Designing a minibinder for a Dietzia tautomerase-like protein

Target sequence: MPVAHVHLVAGTYPVERLEDLQAGITSLYCEVLSCPVDRVRVFVVEYPAGNVMSAGRPVTSHEDGAPYFTMRLLSGRPPEQARRLLEGVSNLLAEVLGYELATVRGELVEVDPAHWAIGGRVAADVRGAEIRARKDGGARR

Starting binder sequence: SESEEEKERNKELFRKMLKEFREQLKKIAEAKSEEERRKLIEEFYRKLEEYRNQKNFWSFFRQ

In silico complex, binder last:
């Protein structure tokens, strides 16, 4: 874990833009959390035009888009990391896909390690020592 | 705040960084052996360290 989902109305942007966005979110996670790249998952969920409504109006094009993202990570990290992640993904969406920053919405959800599965095991059981070290004031690289 | 010229330079640096990370992550995904993959992951973190040391790099990710 960490995991990100980005919710977009399907657009006409080059496929490389979506890859750039996903690489940016992956790199941001690795930098801010000092976590192994192998732990990061990023999803882009595209919706047909008309399957998103914003401000009471159907979103029919990229320019009218109302991009939304969610980020999930295990609890026990300094609050500054959440701030950096929320700001960073918002800026990535604006710069990479051309959205106005003010239209971007997102949330970060901290997950209790007892409620997260890793390879069929509970995160509290396989990463407990690592999580405790983060609470004691040090993210490691 | 920063000049318009400086803001545009920082965006260009950001775009360059993003392309480099995209290419590096693709190499990692396409690695043919565990040894090659490990070396490419080490290079990825070296690139992160390089960019972390540039004063203006991470300011783009802050509002």
């Amino acid at each position: 874990m960490p995991v990100a989902h980005v919710h977009l109305v399907a657009g006409t942007y080059p496929v490389e833009r979506l890859e750039d966005l996903q690489a940016g979110i992956t790199s941001l996670y690795c930098e801010v959390l000092s976590c192994p790249v192998d732990r990061v998952r990023v999803f882009v969920v595209e919706y047909p035009a008309g399957n998103v409504m914003s401000a009471g109006r159907p979103v029919t094009s990229h320019e009218d888009g109302a991009p939304y993202f969610t980020m999930r990570l295990l609890s026990g990290r300094p609050p500054e990391q959440a701030r950096r992640l929320l700001e960073g993904v918002s800026n990535l969406l604006a710069e990479v896909l051309g959205y106005e920053l003010a239209t971007v919405r997102g949330e970060l959800v901290e997950v209790d390690p007892a409620h997260w599965a890793i390879g069929g095991r509970v995160a509290a059981d396989v990463r407990g020592a690592e999580i405790r070290a983060r609470k004691d004031g040090g993210a490691r690289r | 705040s920063e000049s318009e010229e400086e803001k545009e330079r920082n965006k260009e640096l950001f775009r360059k960084m993003l392309k480099e990370f995209r290419e590096q992550l693709k190499k990692i995904a396409e690695a043919k052996s565990e040894e090659e993959r490990r070396k490419l992951i080490e290079e990825f973190y070296r690139k992160l360290e390089e960019y972390r040391n540039q004063k203006n790099f991470w300011s783009f990710f802050r509002q």

The target was a 4-oxalocrotonate tautomerase-like domain-containing protein from an unclassified Dietzia. The site was mostly helical, with small or hydrophobic target residues, including A23, S27, C30, V37 and L92, lying among the acidic D20, E31, D38 and E95.

The 63-residue binder met this surface with two helices and a C-terminal loop. Helix 1 reached from target E95 and L92 to A23 and T26, helix 2 covered target C30, E31 and V37, and the loop touched target E31 and the region around N91. All structures and changes in binding described here were computed, not measured. Each step was made on the current lead, initially the starting binder, and compared with it.

1. L25F/S59E improved predicted binding. In binder helix 1, L25 had rested against target A23 and T26; F25 kept those contacts and extended to target V37. Binder L48 also gained a contact with target E31, while loop position 59 had no steady partner as either serine or glutamate. The larger ring plausibly covered more hydrophobic surface, although the replacements were not tested separately. Both were carried forward.

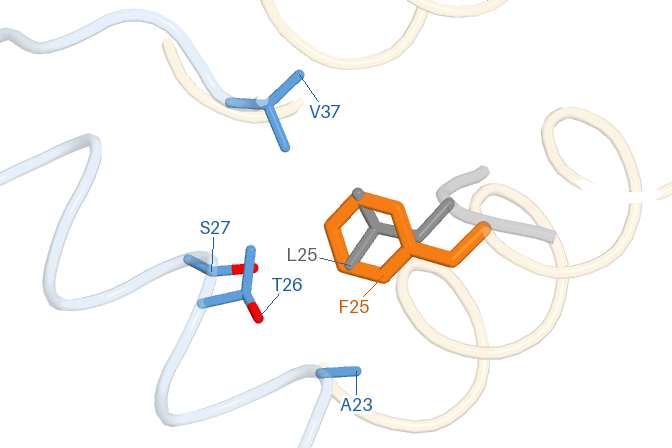
L25F near target A23, T26, S27 and V37, with the old side chain in gray, the new one in orange and target residues in blue. These views use one predicted model apiece and draw its polar contacts as dashes; the description keeps to bonds found in a majority of the models.

2. With F44L/F57M, predicted affinity decreased sharply, and the current lead stayed. F44 in binder helix 2 had spanned target S27, C30 and V37, whereas leucine reached only V37. In the binder loop, F57 had grazed target E31, and methionine made no lasting contact. Binder R22 and L48 also lost their packing against target D20 and E31, respectively. Losing the broad ring at position 44 seemed the likelier cause, though the pair left this unproven.

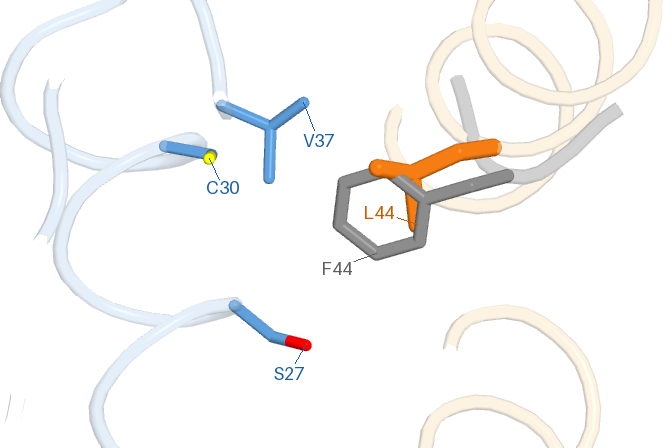
F44L beside target S27, C30 and V37.

3. K11N/Y45W reduced predicted binding and was dropped. K11 in binder helix 1 had lain against target E95, which the shorter asparagine hardly reached. In helix 2, Y45 had hydrogen-bonded to the backbone of target V37; tryptophan, which lacks the hydroxyl, settled against target C30 and S34 instead. The salt bridge from binder R15 to target E95 was among the other losses. Either replacement could have been responsible.

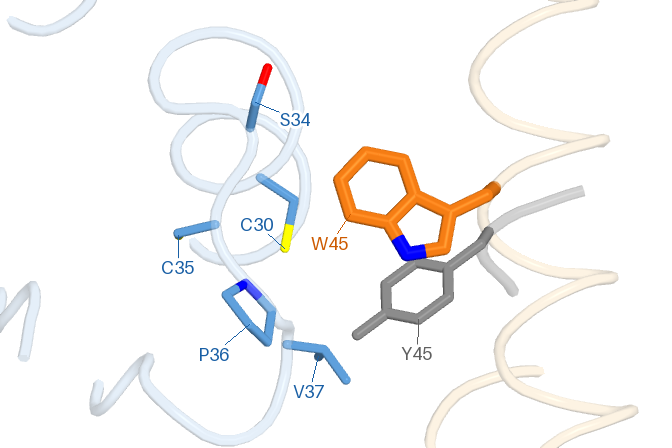
Y45W with target C30, S34, C35, P36 and V37.

4. K11R/L18I increased predicted affinity, and both helix 1 replacements entered the current lead. R11 preserved the packing against target E95 and added a salt bridge to it, an interaction well suited to arginine's guanidinium group. Binder L18 had touched target L92, while isoleucine, which branches nearer the backbone, also met target D20 and G24. In the loop, binder R62 paired with target E87 but came close to the like-charged target R83. Charge pairing and a closer fit may both have contributed.

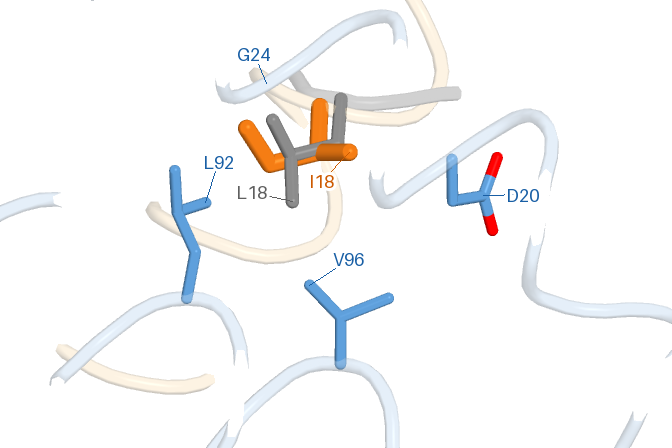
L18I among target D20, G24, L92 and V96.

5. After Q63F, predicted binding was reduced, so the replacement was not kept. The binder's terminal glutamine had no stable contact, whereas phenylalanine lay against target N91 and E95, and binder R62 moved away from target R83. These apparently favorable changes did not explain the result: added contact was no guarantee of a better design.

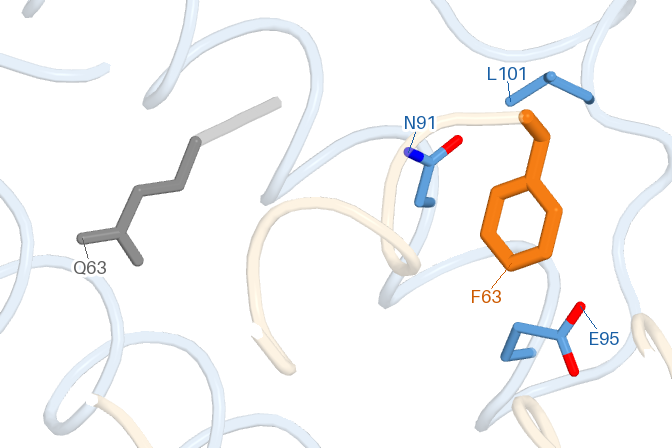
Q63F near target N91, E95 and L101, with the old binder laid onto the new pose.

6. F21S/W58H greatly reduced predicted binding and was discarded. In binder helix 1, the packing of F21 against target S27 gave way to a serine hydrogen bond with the same residue. In the loop, W58 had contacted target E31, while histidine lay against target R84. Binder F14 and R52 gained contacts too, but these probably could not make up for removing two large aromatic side chains. The share of each replacement was unresolved.

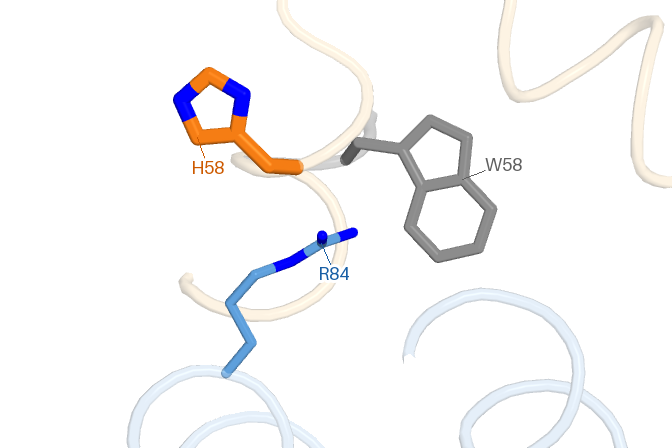
W58H and target R84, with the old binder superposed on the new pose.

7. F61S/Q63T left predicted binding essentially unchanged, and the current lead was retained. Binder loop residue 61 exchanged a contact with target L28 for one with N91, and position 63 still had no steady partner. Binder F60 gained packing against target E95 as R11 lost its salt bridge there. The end of the loop appeared to tolerate small polar residues, though gains and losses may have cancelled.

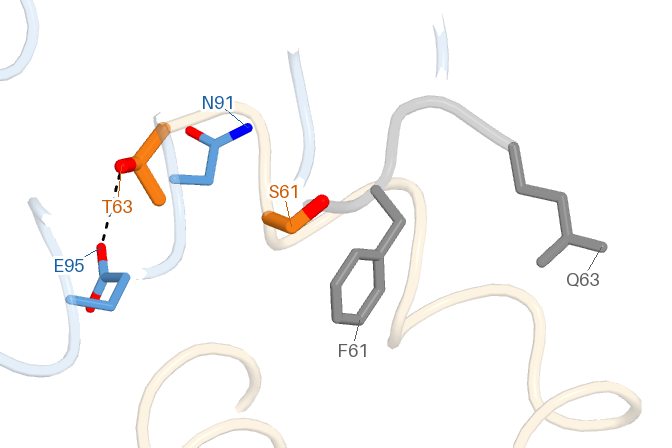
F61S/Q63T near target N91 and E95, with the old binder overlaid on the new pose.

8. I18A caused a large decrease in predicted affinity and was rejected. Isoleucine in binder helix 1 had bridged target D20, G24 and L92, but alanine reached only D20. Binder I41 also lost target V37, and the salt bridge from binder R62 to target E87 disappeared. As a lone replacement, this was good evidence that position 18 needed hydrophobic bulk, probably to fill the space over target G24, which has no side chain.

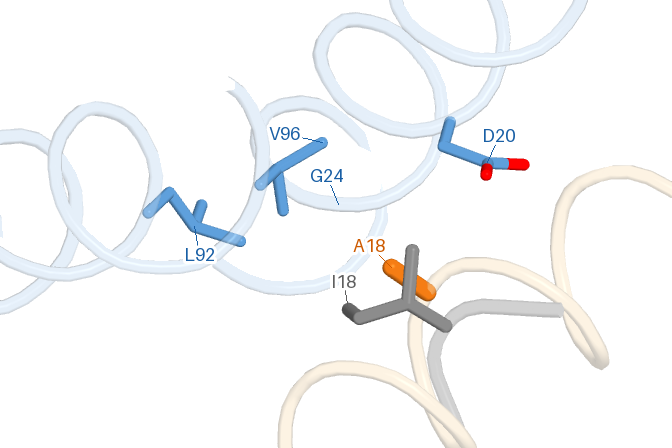
I18A among target D20, G24, L92 and V96.

9. F21Q/F44A strongly reduced predicted binding and was not adopted. The two phenylalanines, one on each binder helix, had converged on target S27, with F44 also covering target C30 and V37. The variant could not be placed reliably on the target, so its contacts were unknown. Removing both rings may have dismantled the hydrophobic center of the binding face.

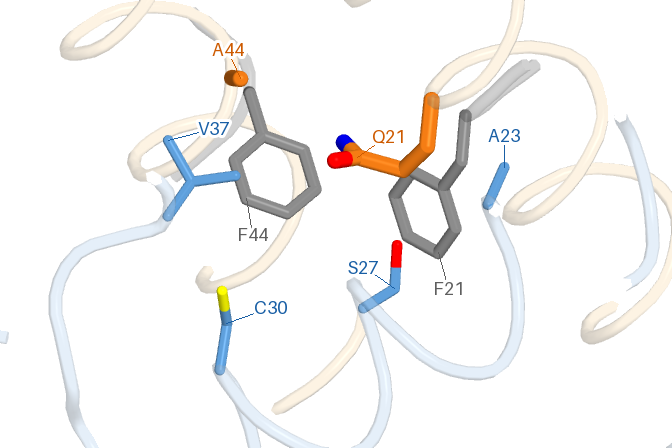
F21Q/F44A with target A23, S27, C30 and V37.

10. With R11P, predicted affinity decreased, and arginine was kept. Binder R11 had both packed against target E95 and formed a salt bridge with it, whereas proline made only glancing contact. Binder R62 also lost its pairing with target E87. Proline has neither a positive charge nor a backbone amide hydrogen, so it may have disturbed helix 1 as well as giving up the interaction.

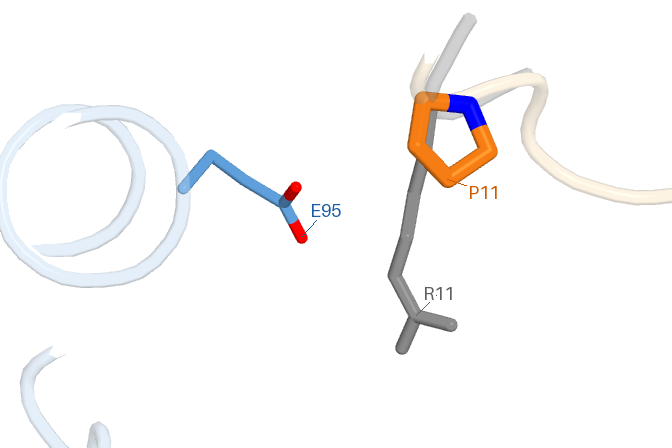
R11P beside target E95.

11. F21W reduced predicted binding substantially and was set aside. Tryptophan in binder helix 1 kept phenylalanine's contact with target S27 and added G24, while binder R62 lost its salt bridge to target E87. The contacts alone did not account for so large a decrease. One possibility was that the bigger ring fitted poorly against the target helix.

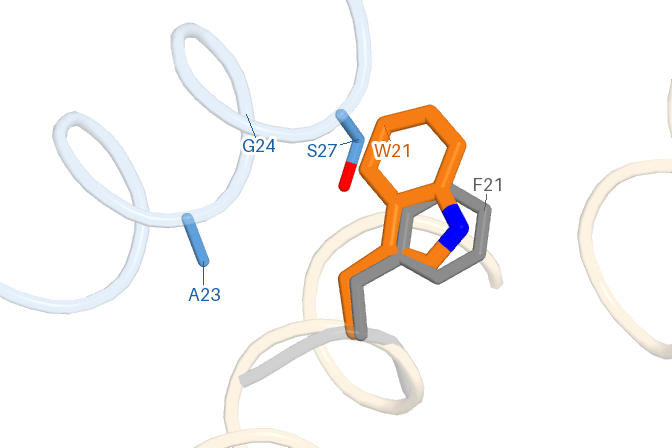
F21W near target A23, G24 and S27.

12. Following F61L, predicted affinity was about the same, and the current lead stood. Leucine in the binder loop left phenylalanine's partner, target L28, for G88 and N91, and its backbone hydrogen-bonded to N91. Binder R62 came against the like-charged target R84. Together with step 7, this suggested that position 61 did not require an aromatic ring.

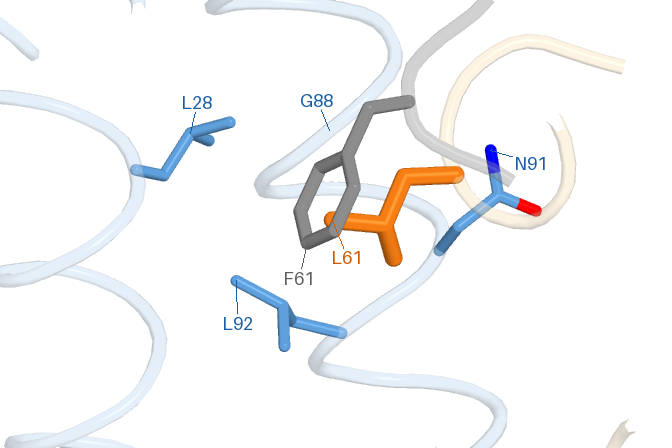
F61L with target L28, G88, N91 and L92.

13. F57P improved predicted binding and joined the current lead. Neither residue at this binder loop position held a steady contact with the target. Nearby, however, binder R52 gained a hydrogen bond to the backbone of target E31, binder N56 also hydrogen-bonded to E31, and binder R62 no longer sat near target R83. Because proline restricts backbone rotation, it may have acted indirectly, favoring a loop shape that presented its neighbors well.

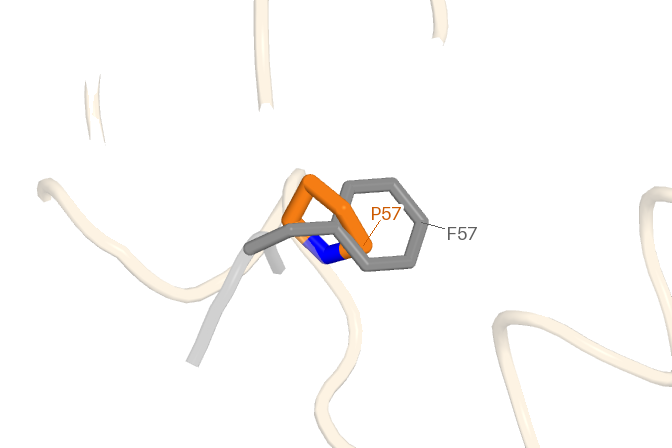
F57P, with no target residue close enough to be drawn.

14. W58M/R62M decreased predicted affinity and was not carried forward. In the current lead, binder loop residue W58 now lay across target G24, S27, L28, E31 and L92; methionine held none of these steadily. Position 62 merely traded a faint contact with target E87 for one with N91. The hydrogen bonds gained in step 13 also vanished. Loss of the broad indole ring was the more plausible cause, although it was not isolated.

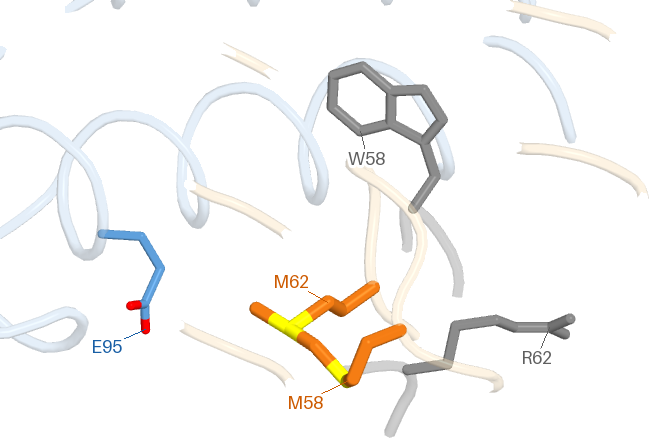
W58M/R62M and target E95, with the old binder laid onto the new pose.

15. With L48F/F61L, predicted binding was greatly reduced, and the current lead remained. In binder helix 2, L48 had contacted target C30, and phenylalanine added E31. Loop residue 61 shifted from target N91 and E95 to G88, N91 and L92. Meanwhile, binder I18, I41 and F44 lost target L92, V37 and S27, respectively. Since F61L alone had been neutral, crowding by F48 was the likelier explanation, though that earlier comparison preceded the loop's proline.

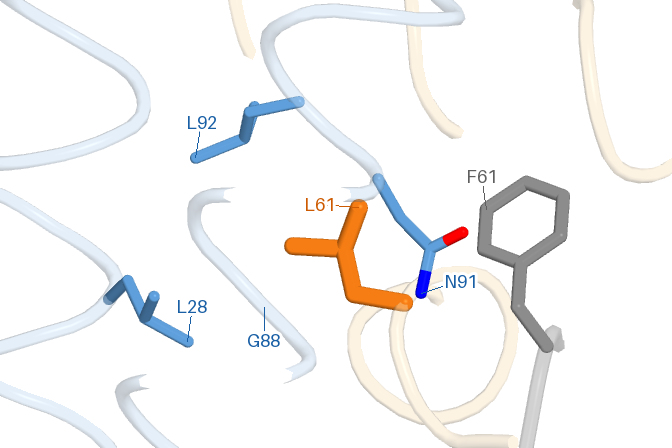
F61L near target L28, G88, N91 and L92, with the old binder superposed on the new pose.

16. W58M/F60A produced a large decrease in predicted affinity and was rejected. Of the target patch that binder W58 had covered, methionine retained only L28. The step 13 hydrogen bonds to target E31 were lost again, as was a salt bridge from binder E59 to target R84. Loop position 60 had no steady target contact before or after. The greater loss than in step 14 hinted that F60 supported the loop's shape, but F60A was never tested alone.

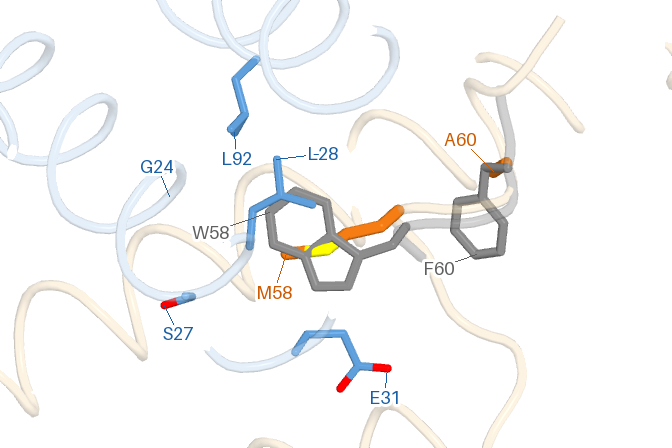
W58M/F60A with target G24, S27, L28, E31 and L92.

The best design was the one from step 13. It carried K11R/L18I/L25F/F57P/S59E and had a confidently modelled interface, with predicted binding greatly improved over the start.

Final binder sequence: SESEEEKERNRELFRKMIKEFREQFKKIAEAKSEEERRKLIEEFYRKLEEYRNQKNPWEFFRQ

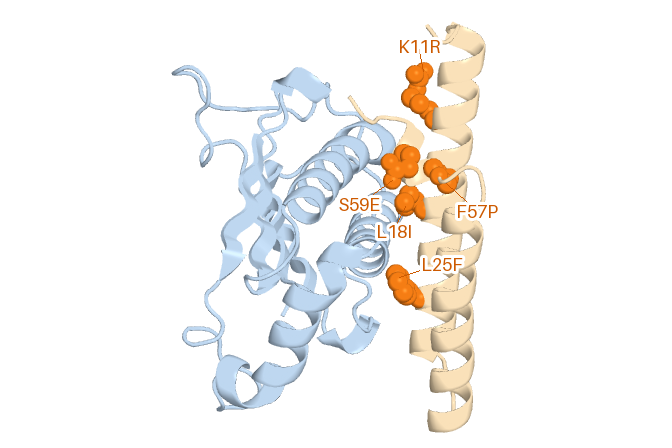
The whole final complex, with the target in pale blue, the binder in pale orange and side chains that differ from the start as orange spheres.

The predictions favored a hydrophobic binding face with closely matched side-chain sizes. Binder I18 covered target G24 and L92, F21 and F44 met at target S27, F25 and I41 joined F44 around target V37, and L48 rested on target C30. In the loop, they favored proline at 57 beside a broadly packed W58, although that tryptophan was only ever replaced alongside another residue.

Around this center, the favored design answered the target's acids with positive charges and hydrogen-bonding groups: binder R11 and R15 at target E95, binder R22 at target D20, binder R37 at target D38, and binder R52 and N56 at target E31. Binder Y45 bonded to the backbone of target V37, and binder E59 paired with target R84. Most of these positions were never varied, so their roles rested on the modelled contacts.

Binder position 61 appeared tolerant. The predictions argued against shrinking I18, enlarging F21, placing proline at 11 or adding phenylalanine at 63. Less directly, paired replacements argued against smaller side chains at 21, 44 and 58, and against bulkier ones at 45 and 48.